The target, a putative gamma-glutamylcyclotransferase from Actinomycetes: MDALAGDDRPPGPADPAGATRCEPDGLFVYGTLRFPEVLQALLGRVPELEPARAVGWRVKALPGVVYPGLVADPGGVADGLLMTGLSEAERRLLDAYEGESYEPRRMALDDGRRAWTYVWKGRTEPDDWNPARFAERDLPAYLDQWRP

The starting binder, a 125-residue nanobody: EVQLVESGGRLVRTGGSLRLSCAASGYTYDYYAMGWFRQAPGKEREVVAAILNIGDITWYADSVKGRFTISRDNAKNTVYLQMNSLKPEDTAVYYCARGDGGLKMPRNPGIYEYWGQGTQVTVSS

A model of the two together, with the target as the first chain:
Amino acid sequence: MDALAGDDRPPGPADPAGATRCEPDGLFVYGTLRFPEVLQALLGRVPELEPARAVGWRVKALPGVVYPGLVADPGGVADGLLMTGLSEAERRLLDAYEGESYEPRRMALDDGRRAWTYVWKGRTEPDDWNPARFAERDLPAYLDQWRP
Amino acid sequence: EVQLVESGGRLVRTGGSLRLSCAASGYTYDYYAMGWFRQAPGKEREVVAAILNIGDITWYADSVKGRFTISRDNAKNTVYLQMNSLKPEDTAVYYCARGDGGLKMPRNPGIYEYWGQGTQVTVSS
């Protein structure tokens, strides 16, 4: 019961009430941001990452693109990484990278820790997204798009 | 409301260079992407390059990599497209666009809410 007390509530704005409880929560990453090569390209460094799981979520393939989306799924499990030690500027950069197709949302990990994540707003394919396939087949071309 | 005004399009010879500017006015979102698109006669509008308003994160279409550079000057609220080694295939109307869809979907025009009027670039043999 108490593990579920960490309901997926949206984060409050930076208001006086919010200031009493906020320490920097980590960021649960499950898609392109789980790859050190992507983080190096975006941030110029690889933040601390550790394995993490979220129950009640699923990482789905998306129509027409190689990157995934996270959606609620009561029977699902999303595997990913918990990223910690981001500065405010670094977090804003990652929010801008993901854009408005993803909604930042607070969630509970399977071990009771709270984290932010990026929840997909659009349609999904029936299939789950495969990070190993992305790494093998898509990641090099994905990275190359950011080179002048 | 955001308004975008492109400038700098003109006739140039193959191999030449050209710099396009996109001046923005109106209110500013906290986070947004700026993009350059182009449309040749009888073809669909295609994305050329995109940049986030923070960091040095850019995206380029394969057809322009190594030749075009997108950049920004936040103090002037202006985005630039430096176009080098121009080819006849680069002939098009170039549009500046702005939206909040991030760099994961730069090819989707639907993420860009604001568009300029376009500026003509013509590359002659």
């Amino acid at each position: 019961m108490d593990a579920l007390a960490g309901d997926d509530r949206p984060p409050g704005p930076a208001d006086p009430a919010g200031a009493t409880r906020c320490e920097p929560d980590g960021l649960f990453v499950y898609g392109t941001l789980r790859f050190p090569e992507v983080l190096q390209a975006l941030l110029g460094r690889v933040p601390e990452l550790e394995p993490a799981r979220a129950v009640g979520w699923r990482v789905k393939a998306l129509p027409g693109v190689v990157y995934p989306g996270l959606v609620a799924d009561p029977g699902g499990v999303a595997d990913g990484l918990l990223m910690t030690g981001l500065s405010e500027a670094e977090r804003r950069l990652l929010d801008a990278y993901e854009g408005e197709s993803y909604e930042p949302r607070r969630m509970a990990l399977d071990d009771g820790r709270r984290a932010w994540t990026y929840v997909w707003k659009g349609r999904t394919e029936p299939d789950d997204w495969n990070p190993a396939r992305f790494a093998e087949r898509d990641l090099p071309a994905y990275l190359d798009q950011w080179r002048p | 409301e955001v308004q975008l005004v492109e400038s700098g399009g003109r006739l140039v010879r193959t191999g030449g260079s050209l710099r396009l500017s996109c001046a923005a006015s109106g209110y500013t979102y906290d986070y947004y992407a700026m993009g350059w698109f182009r449309q040749a006669p009888g073809k669909e509008r295609e994305v050329v390059a995109a940049i986030l308003n923070i960091g040095d994160i850019t995206w380029y279409a394969d057809s322009v990599k190594g030749r075009f550079t997108i950049s920004r000057d936040n103090a002037k609220n202006t985005v630039y497209l430096q176009m080098n080694s121009l080819k006849p295939e680069d002939t098009a109307v170039y549009y500046c666009a702005r939206g909040d869809g991030g760099l994961k979907m730069p090819r989707n025009p639907g993420i860009y809410e604001y568009w300029g009027q376009g500026t003509q670039v013509t590359v002659s043999s």

The site spans a target helix around Leu93, Ala96 and Tyr97, the acidic Glu98 and Glu100, and a C-terminal stretch around Gln145 and Trp146. All three binding loops of the nanobody, CDR1 to CDR3, reach it. Numbering runs sequentially along each chain, without an antibody scheme.

Every structure and outcome here is computed rather than measured. Each trial mutates the best binder so far, the parent, and only improvements carry forward.

Would Gly55Tyr/Trp59Tyr change binding? In CDR2, Gly55 grazes target Leu93, while Trp59 rests on target Gln145 and Trp146. Yes, predicted binding is far weaker. The variant has no reliable placement on the target, so contacts cannot explain why.

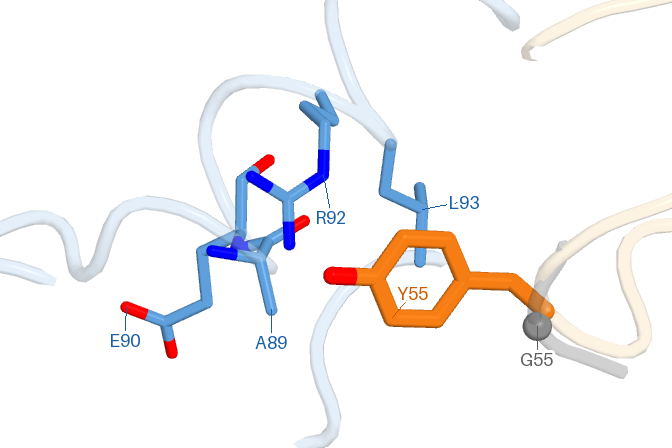
Gly55Tyr overlaid on the parent's pose near target Arg92 and Leu93, with the old side chain gray, the new orange and target residues blue. Only one of the repeated predictions is pictured each time, with dashes for its possible hydrogen bonds; a bond that most other predictions lack is treated as absent in the text.

What does Tyr29Pro/Ile57Pro/Leu103Phe do to affinity? Tyr29 has no stable contact, Ile57 touches target Leu42 and Leu93, and Leu103 shares a backbone hydrogen bond with target Tyr97. It raises predicted affinity and becomes the parent. Pro29 meets target Glu100, and Pro57 disengages. Phe103 keeps the bond and adds packing against target Leu42, Leu93, Ala96 and Tyr97. Covering that hydrophobic patch plausibly helps, though no mutation is isolated.

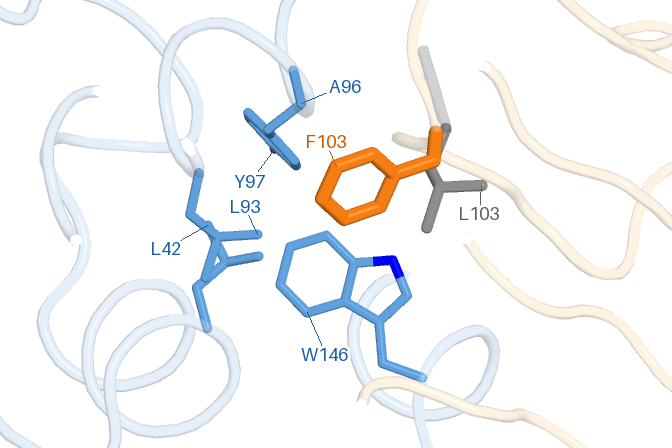
Leu103Phe among target Leu42, Leu93, Ala96 and Tyr97.

Does Ile54Asp/Pro106Trp raise binding? Ile54 sits on target Ala96, and Pro106 on target Gln145 and Trp146. It doesn't; predicted binding falls. Trp106 keeps those partners and hydrogen-bonds to target Gln145, but Asp54 loses contact. A carboxylate probably makes a poor neighbor for alanine's methyl group.

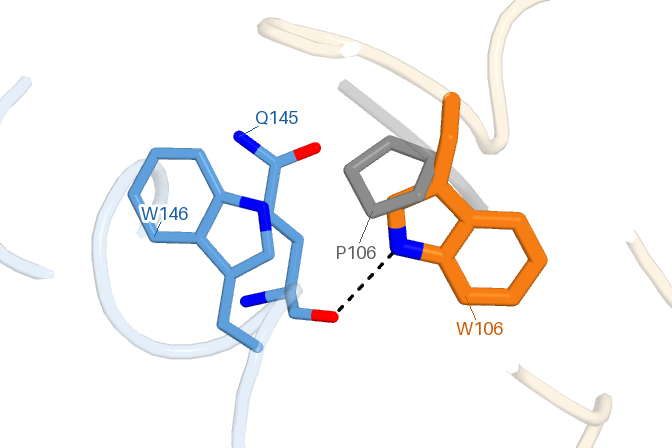
Pro106Trp beside target Gln145 and Trp146.

Is Tyr31Thr/Gly102Leu/Arg107Glu a help, a hindrance or neither? Tyr31 touches target Asp95 and Ala96, Gly102 skims target residues 96 to 100, and Arg107 hydrogen-bonds to the target backbone at Asp144, Gln145 and Arg147. A large predicted hindrance. No dependable complex emerges, so crowding by Leu102 is only a guess.

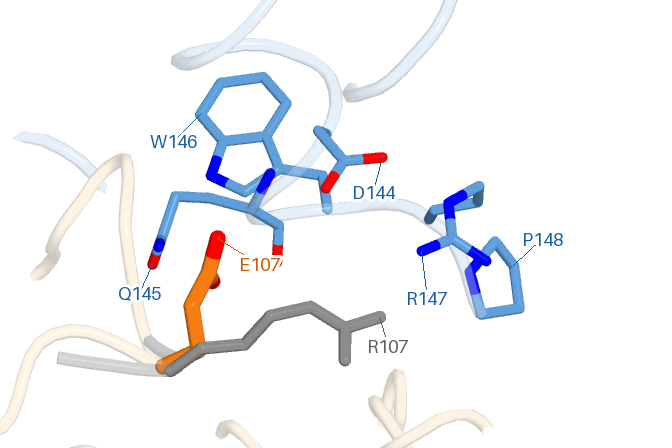
Arg107Glu overlaid on the parent's pose near target Asp144, Gln145 and Arg147.

Would Ala33Ile/Asp56Ser/Pro106Ala tighten or loosen the grip? Of these, only Pro106 has lasting contacts, with target Gln145 and Trp146. It tightens the modelled grip greatly and becomes the parent. Ile33 and Ala106 have no steady partners, and Ser56 just brushes target Ala41. Yet the binder shifts, bringing its Leu52, Ile54 and Pro57 onto target Ala96, Leu93 and Leu42, respectively. The benefit may come indirectly, from reseating CDR2.

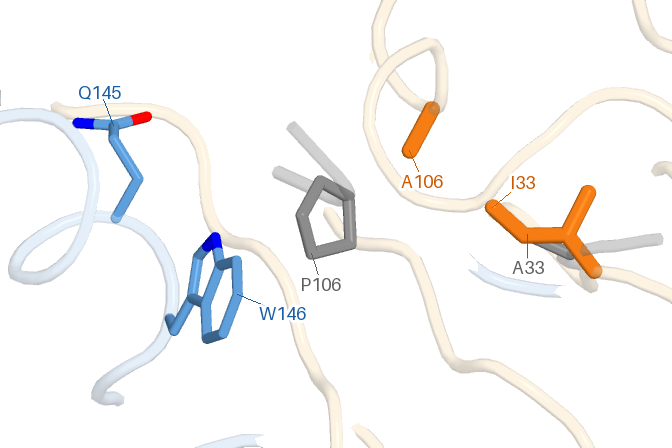
Pro106Ala and Ala33Ile, with target Gln145 and Trp146.

Is Ser56Trp/Thr58Leu/Gly101Leu an improvement? Ser56 brushes target Ala41, Thr58 hydrogen-bonds to the backbone of target Trp146, and Gly101 skims target Ala96 and Gly99. No, a large predicted regression. Leu101 reaches target Glu100, but Leu58 has no hydroxyl to keep the bond. The binder also shifts and loses hydrogen bonds to target Gln145, probably loosening that edge.

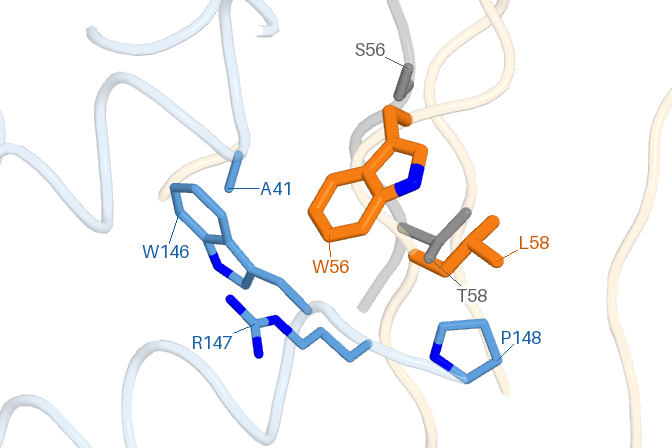
Ser56Trp and Thr58Leu near target Ala41 and Trp146.

Would Tyr31Phe/Ile54Phe bind any differently? Both original residues touch target Ala96, and Ile54 also meets target Leu93. Yes, more weakly in the prediction. Phe31 adds target Arg92, while Phe54 loses target Ala96, suggesting a poorer fit for the ring in this parent.

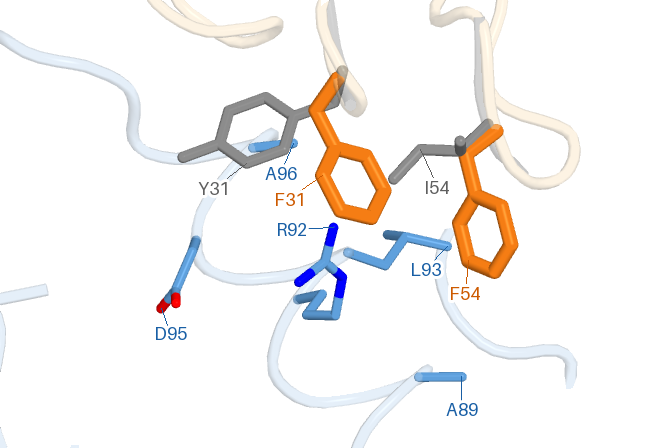
Ile54Phe and Tyr31Phe near target Arg92, Leu93 and Ala96.

How does Arg107Gly/Pro109Glu affect affinity? Neither CDR3 residue holds the target in this parent. Predicted affinity rises, and both mutations carry forward. The replacements make no stable contacts either, so the interface leaves the gain unexplained. Loop flexibility or overall charge may matter.

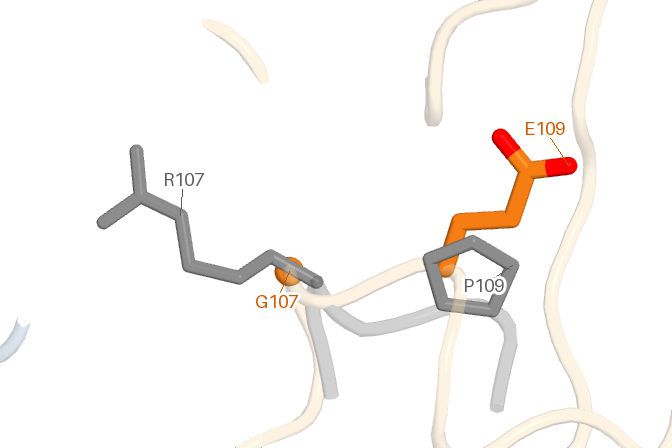
Arg107Gly and Pro109Glu, with no target residue close enough to draw.

Does Asp30Met/Trp59Ser/Gly101His strengthen binding? Asp30 has no steady partner, Trp59 rests on target Gln145, and Gly101 grazes target Gly99. It doesn't; predicted binding drops sharply. Met30 and Ser59 form hydrogen bonds with target Glu100 and Gln145, respectively, but the binder shifts. Its Thr58 and Tyr60 lose their bonds to the target backbone, which may outweigh those gains.

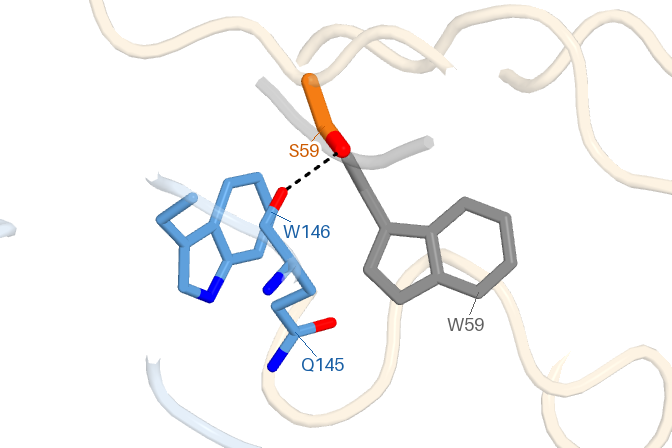
Trp59Ser beside target Gln145 and Trp146.

What is the verdict on Tyr31Phe/Gly101Leu/Phe103Tyr? Tyr31 covers target Asp95, Ala96 and Gly99, and Gly101 grazes the last of these. Phe103 touches target Tyr97 and Trp146, with backbone bonds to target Ala96 and Tyr97. A major predicted hindrance. Phe31 moves to target Arg92 and Leu93, and Tyr103 loses target Trp146. Leu101 presses on target Ala96 as binder Leu52 and Ile54 leave it, suggesting that added bulk displaces CDR2.

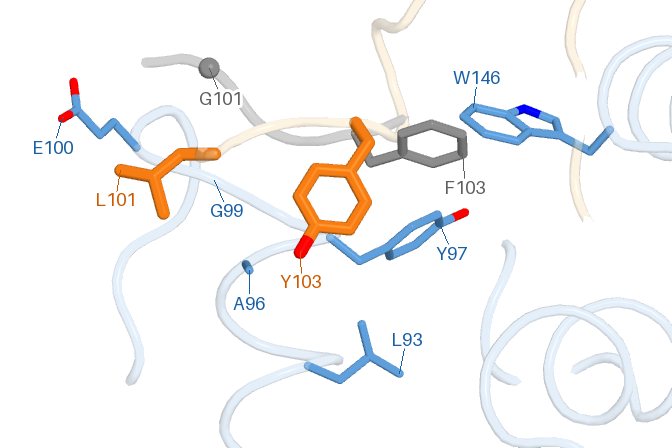
Phe103Tyr and Gly101Leu near target Ala96, Tyr97 and Glu100.

Would Gly55Leu/Trp59Tyr/Phe103Ile tighten or loosen the hold? Gly55 skims target Leu93, Trp59 meets target Gln145, and Phe103 bridges target Tyr97 and Trp146. It loosens the predicted hold greatly. Leu55 packs against target Leu42 and Leu93, but Tyr59 scarcely reaches its partner, and Ile103 loses target Trp146 and both backbone bonds. Shrinking two aromatic side chains probably costs more than the leucine adds.

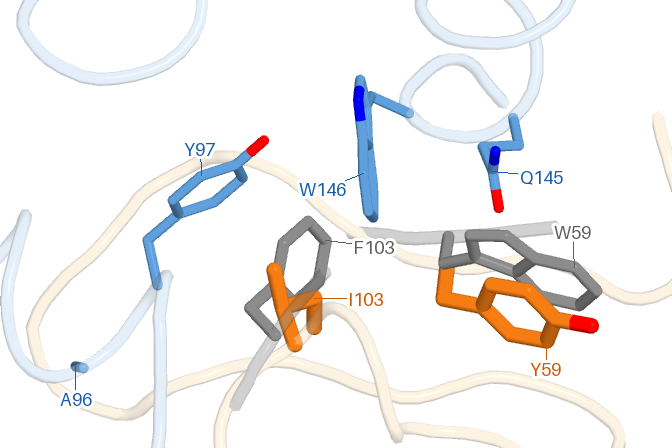
Phe103Ile and Trp59Tyr near target Tyr97, Gln145 and Trp146.

Does Tyr31Gln/Gly55Ser/Trp59Tyr improve on the parent? Tyr31 spans target Asp95, Ala96 and Gly99, with Gly55 near target Leu93 and Trp59 on target Gln145. No, predicted binding regresses. Ser55 and Tyr59 pack against those same neighbors, but Gln31 keeps only target Ala96, and binder Thr58 loses its hydrogen bond. Either loss could contribute.

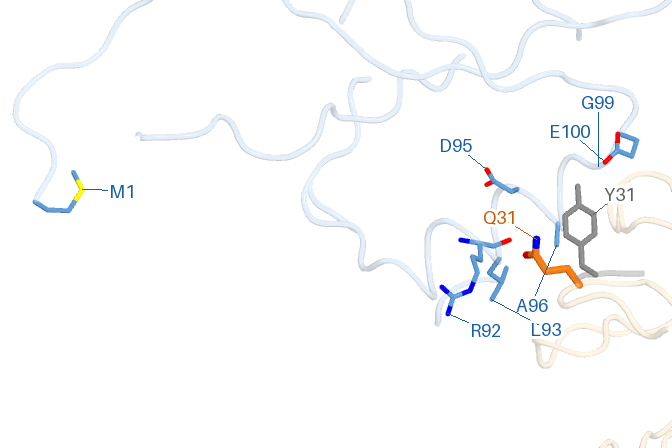
Tyr31Gln near target Asp95, Ala96 and Gly99.

Would Tyr31Asn/Pro57Arg/Asp100Ile alter binding? Tyr31 lies over target Ala96 and its neighbors, Pro57 touches target Leu42 and Leu93, and Asp100 brushes target Glu100. Yes, it is predicted to weaken. Ile100 packs against that glutamate, and Arg57 bonds to the backbone of target Ala41 but leaves target Leu93. With Asn31 keeping only target Ala96, thinner coverage of the helix may be responsible.

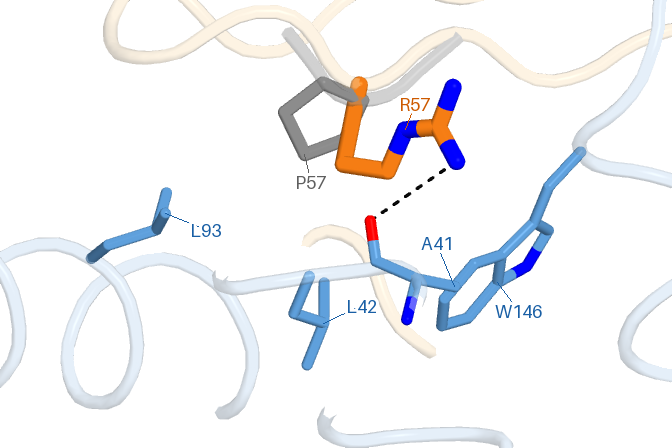
Pro57Arg among target Ala41, Leu42, Leu93 and Trp146.

What happens to affinity with Met105Gln/Asn108Asp/Glu109Pro? Met105 lies against target Tyr67, Ser101 and Trp120, while the other two lack stable contacts. Predicted affinity is about unchanged, so the parent stays. Gln105 hydrogen-bonds to target Ser101, perhaps offsetting the lost packing.

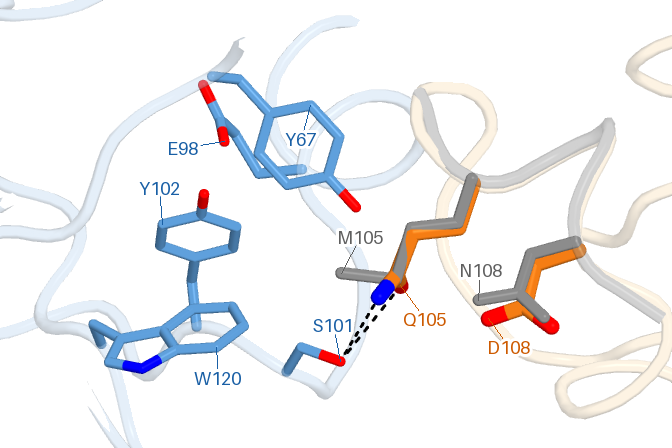
Met105Gln and Asn108Asp, with target Tyr67, Ser101 and Trp120.

Does Pro57Val/Trp59Phe/Met105Leu raise binding? Pro57 meets target Leu42 and Leu93, Trp59 meets target Gln145, and Met105 meets target Tyr67, Ser101 and Trp120. It doesn't; predicted binding falls steeply. Val57 and Phe59 keep their partners, while Leu105 nearly disengages. Losses nearby may matter, since binder Ile54 leaves target Ala96 and binder Thr58 gives up its hydrogen bond.

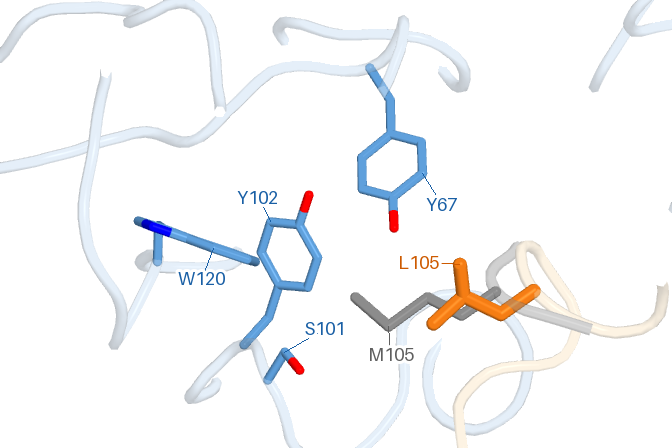
Met105Leu near target Tyr67, Ser101 and Trp120.

Does Tyr31Ala/Leu52Phe/Asp100Ile help, hinder or do neither? Tyr31 and Leu52 converge on target Ala96, and Asp100 grazes target Glu100. It hinders predicted binding greatly. Phe52 adds target Tyr97, but Ala31 and Ile100 make only glancing contact, and binder Ile54 and Pro57 each lose a helix contact. The loops probably fit the helix less snugly.

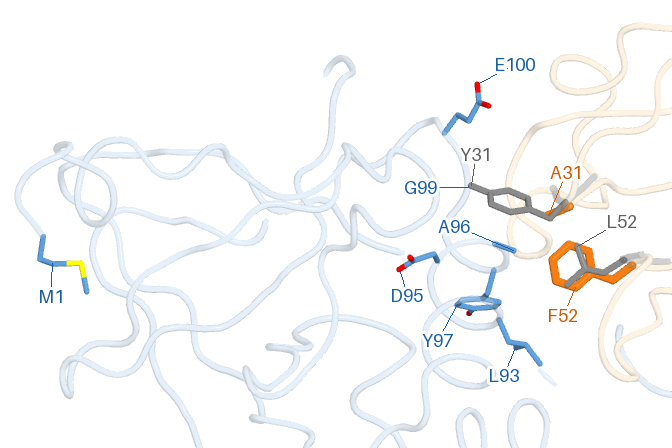
Tyr31Ala and Leu52Phe near target Asp95, Ala96 and Tyr97.

Would Tyr31Phe/Ile54Phe/Met105Ala tighten or loosen the grip? Tyr31 covers target Asp95, Ala96 and Gly99; Ile54 covers target Arg92, Leu93 and Ala96; Met105 covers target Tyr67, Ser101 and Trp120. Likely neither, by the prediction, and the parent stays. Phe31 loses target Asp95, Ala105 nearly disengages, and Phe54 keeps all its partners. Retaining target Ala96 may explain why the phenylalanine pair fares better than before, though both the parent and position 105 differ.

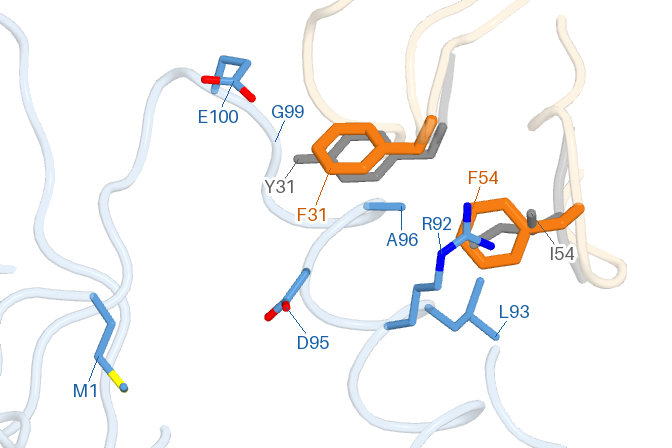
Tyr31Phe and Ile54Phe near target Arg92, Leu93, Asp95 and Ala96.

The best design comes from the eighth trial and is predicted to bind far better than the start. It carries Tyr29Pro/Ala33Ile/Asp56Ser/Ile57Pro/Leu103Phe/Pro106Ala/Arg107Gly/Pro109Glu.

Its sequence: EVQLVESGGRLVRTGGSLRLSCAASGYTPDYYIMGWFRQAPGKEREVVAAILNIGSPTWYADSVKGRFTISRDNAKNTVYLQMNSLKPEDTAVYYCARGDGGFKMAGNEGIYEYWGQGTQVTVSS

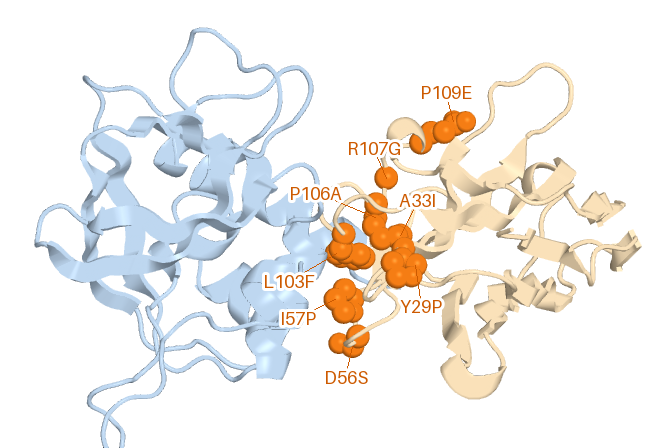
The final complex, with the target pale blue, the binder pale orange and side chains that differ from the start as orange spheres.

The predictions favor hydrophobic cover over target Leu42, Leu93, Ala96 and Tyr97, supplied by the binder's aromatic Tyr31 and Phe103 and compact Leu52, Ile54 and Pro57. Along the target's C-terminal stretch, they favor a hydroxyl at binder position 58, tryptophan at 59 and a backbone hydrogen bond from 60. Binder Lys65 and Lys104 form salt bridges with target Asp144 and Glu98, respectively, though neither lysine is tested. Small residues at binder positions 106 and 107 accompany gains, while 105 appears to tolerate glutamine or alanine.

The predictions disfavor replacing binder Trp59 or Phe103, enlarging Gly55, Gly101 or Gly102, removing the ring at 31, or putting charge at 54 or 57. Every trial combines mutations, so these are patterns across variants rather than isolated effects. Above all, the modelled interface favors keeping the helix packing and the hydrogen bonds to the target backbone together, even when a larger side chain offers a new contact.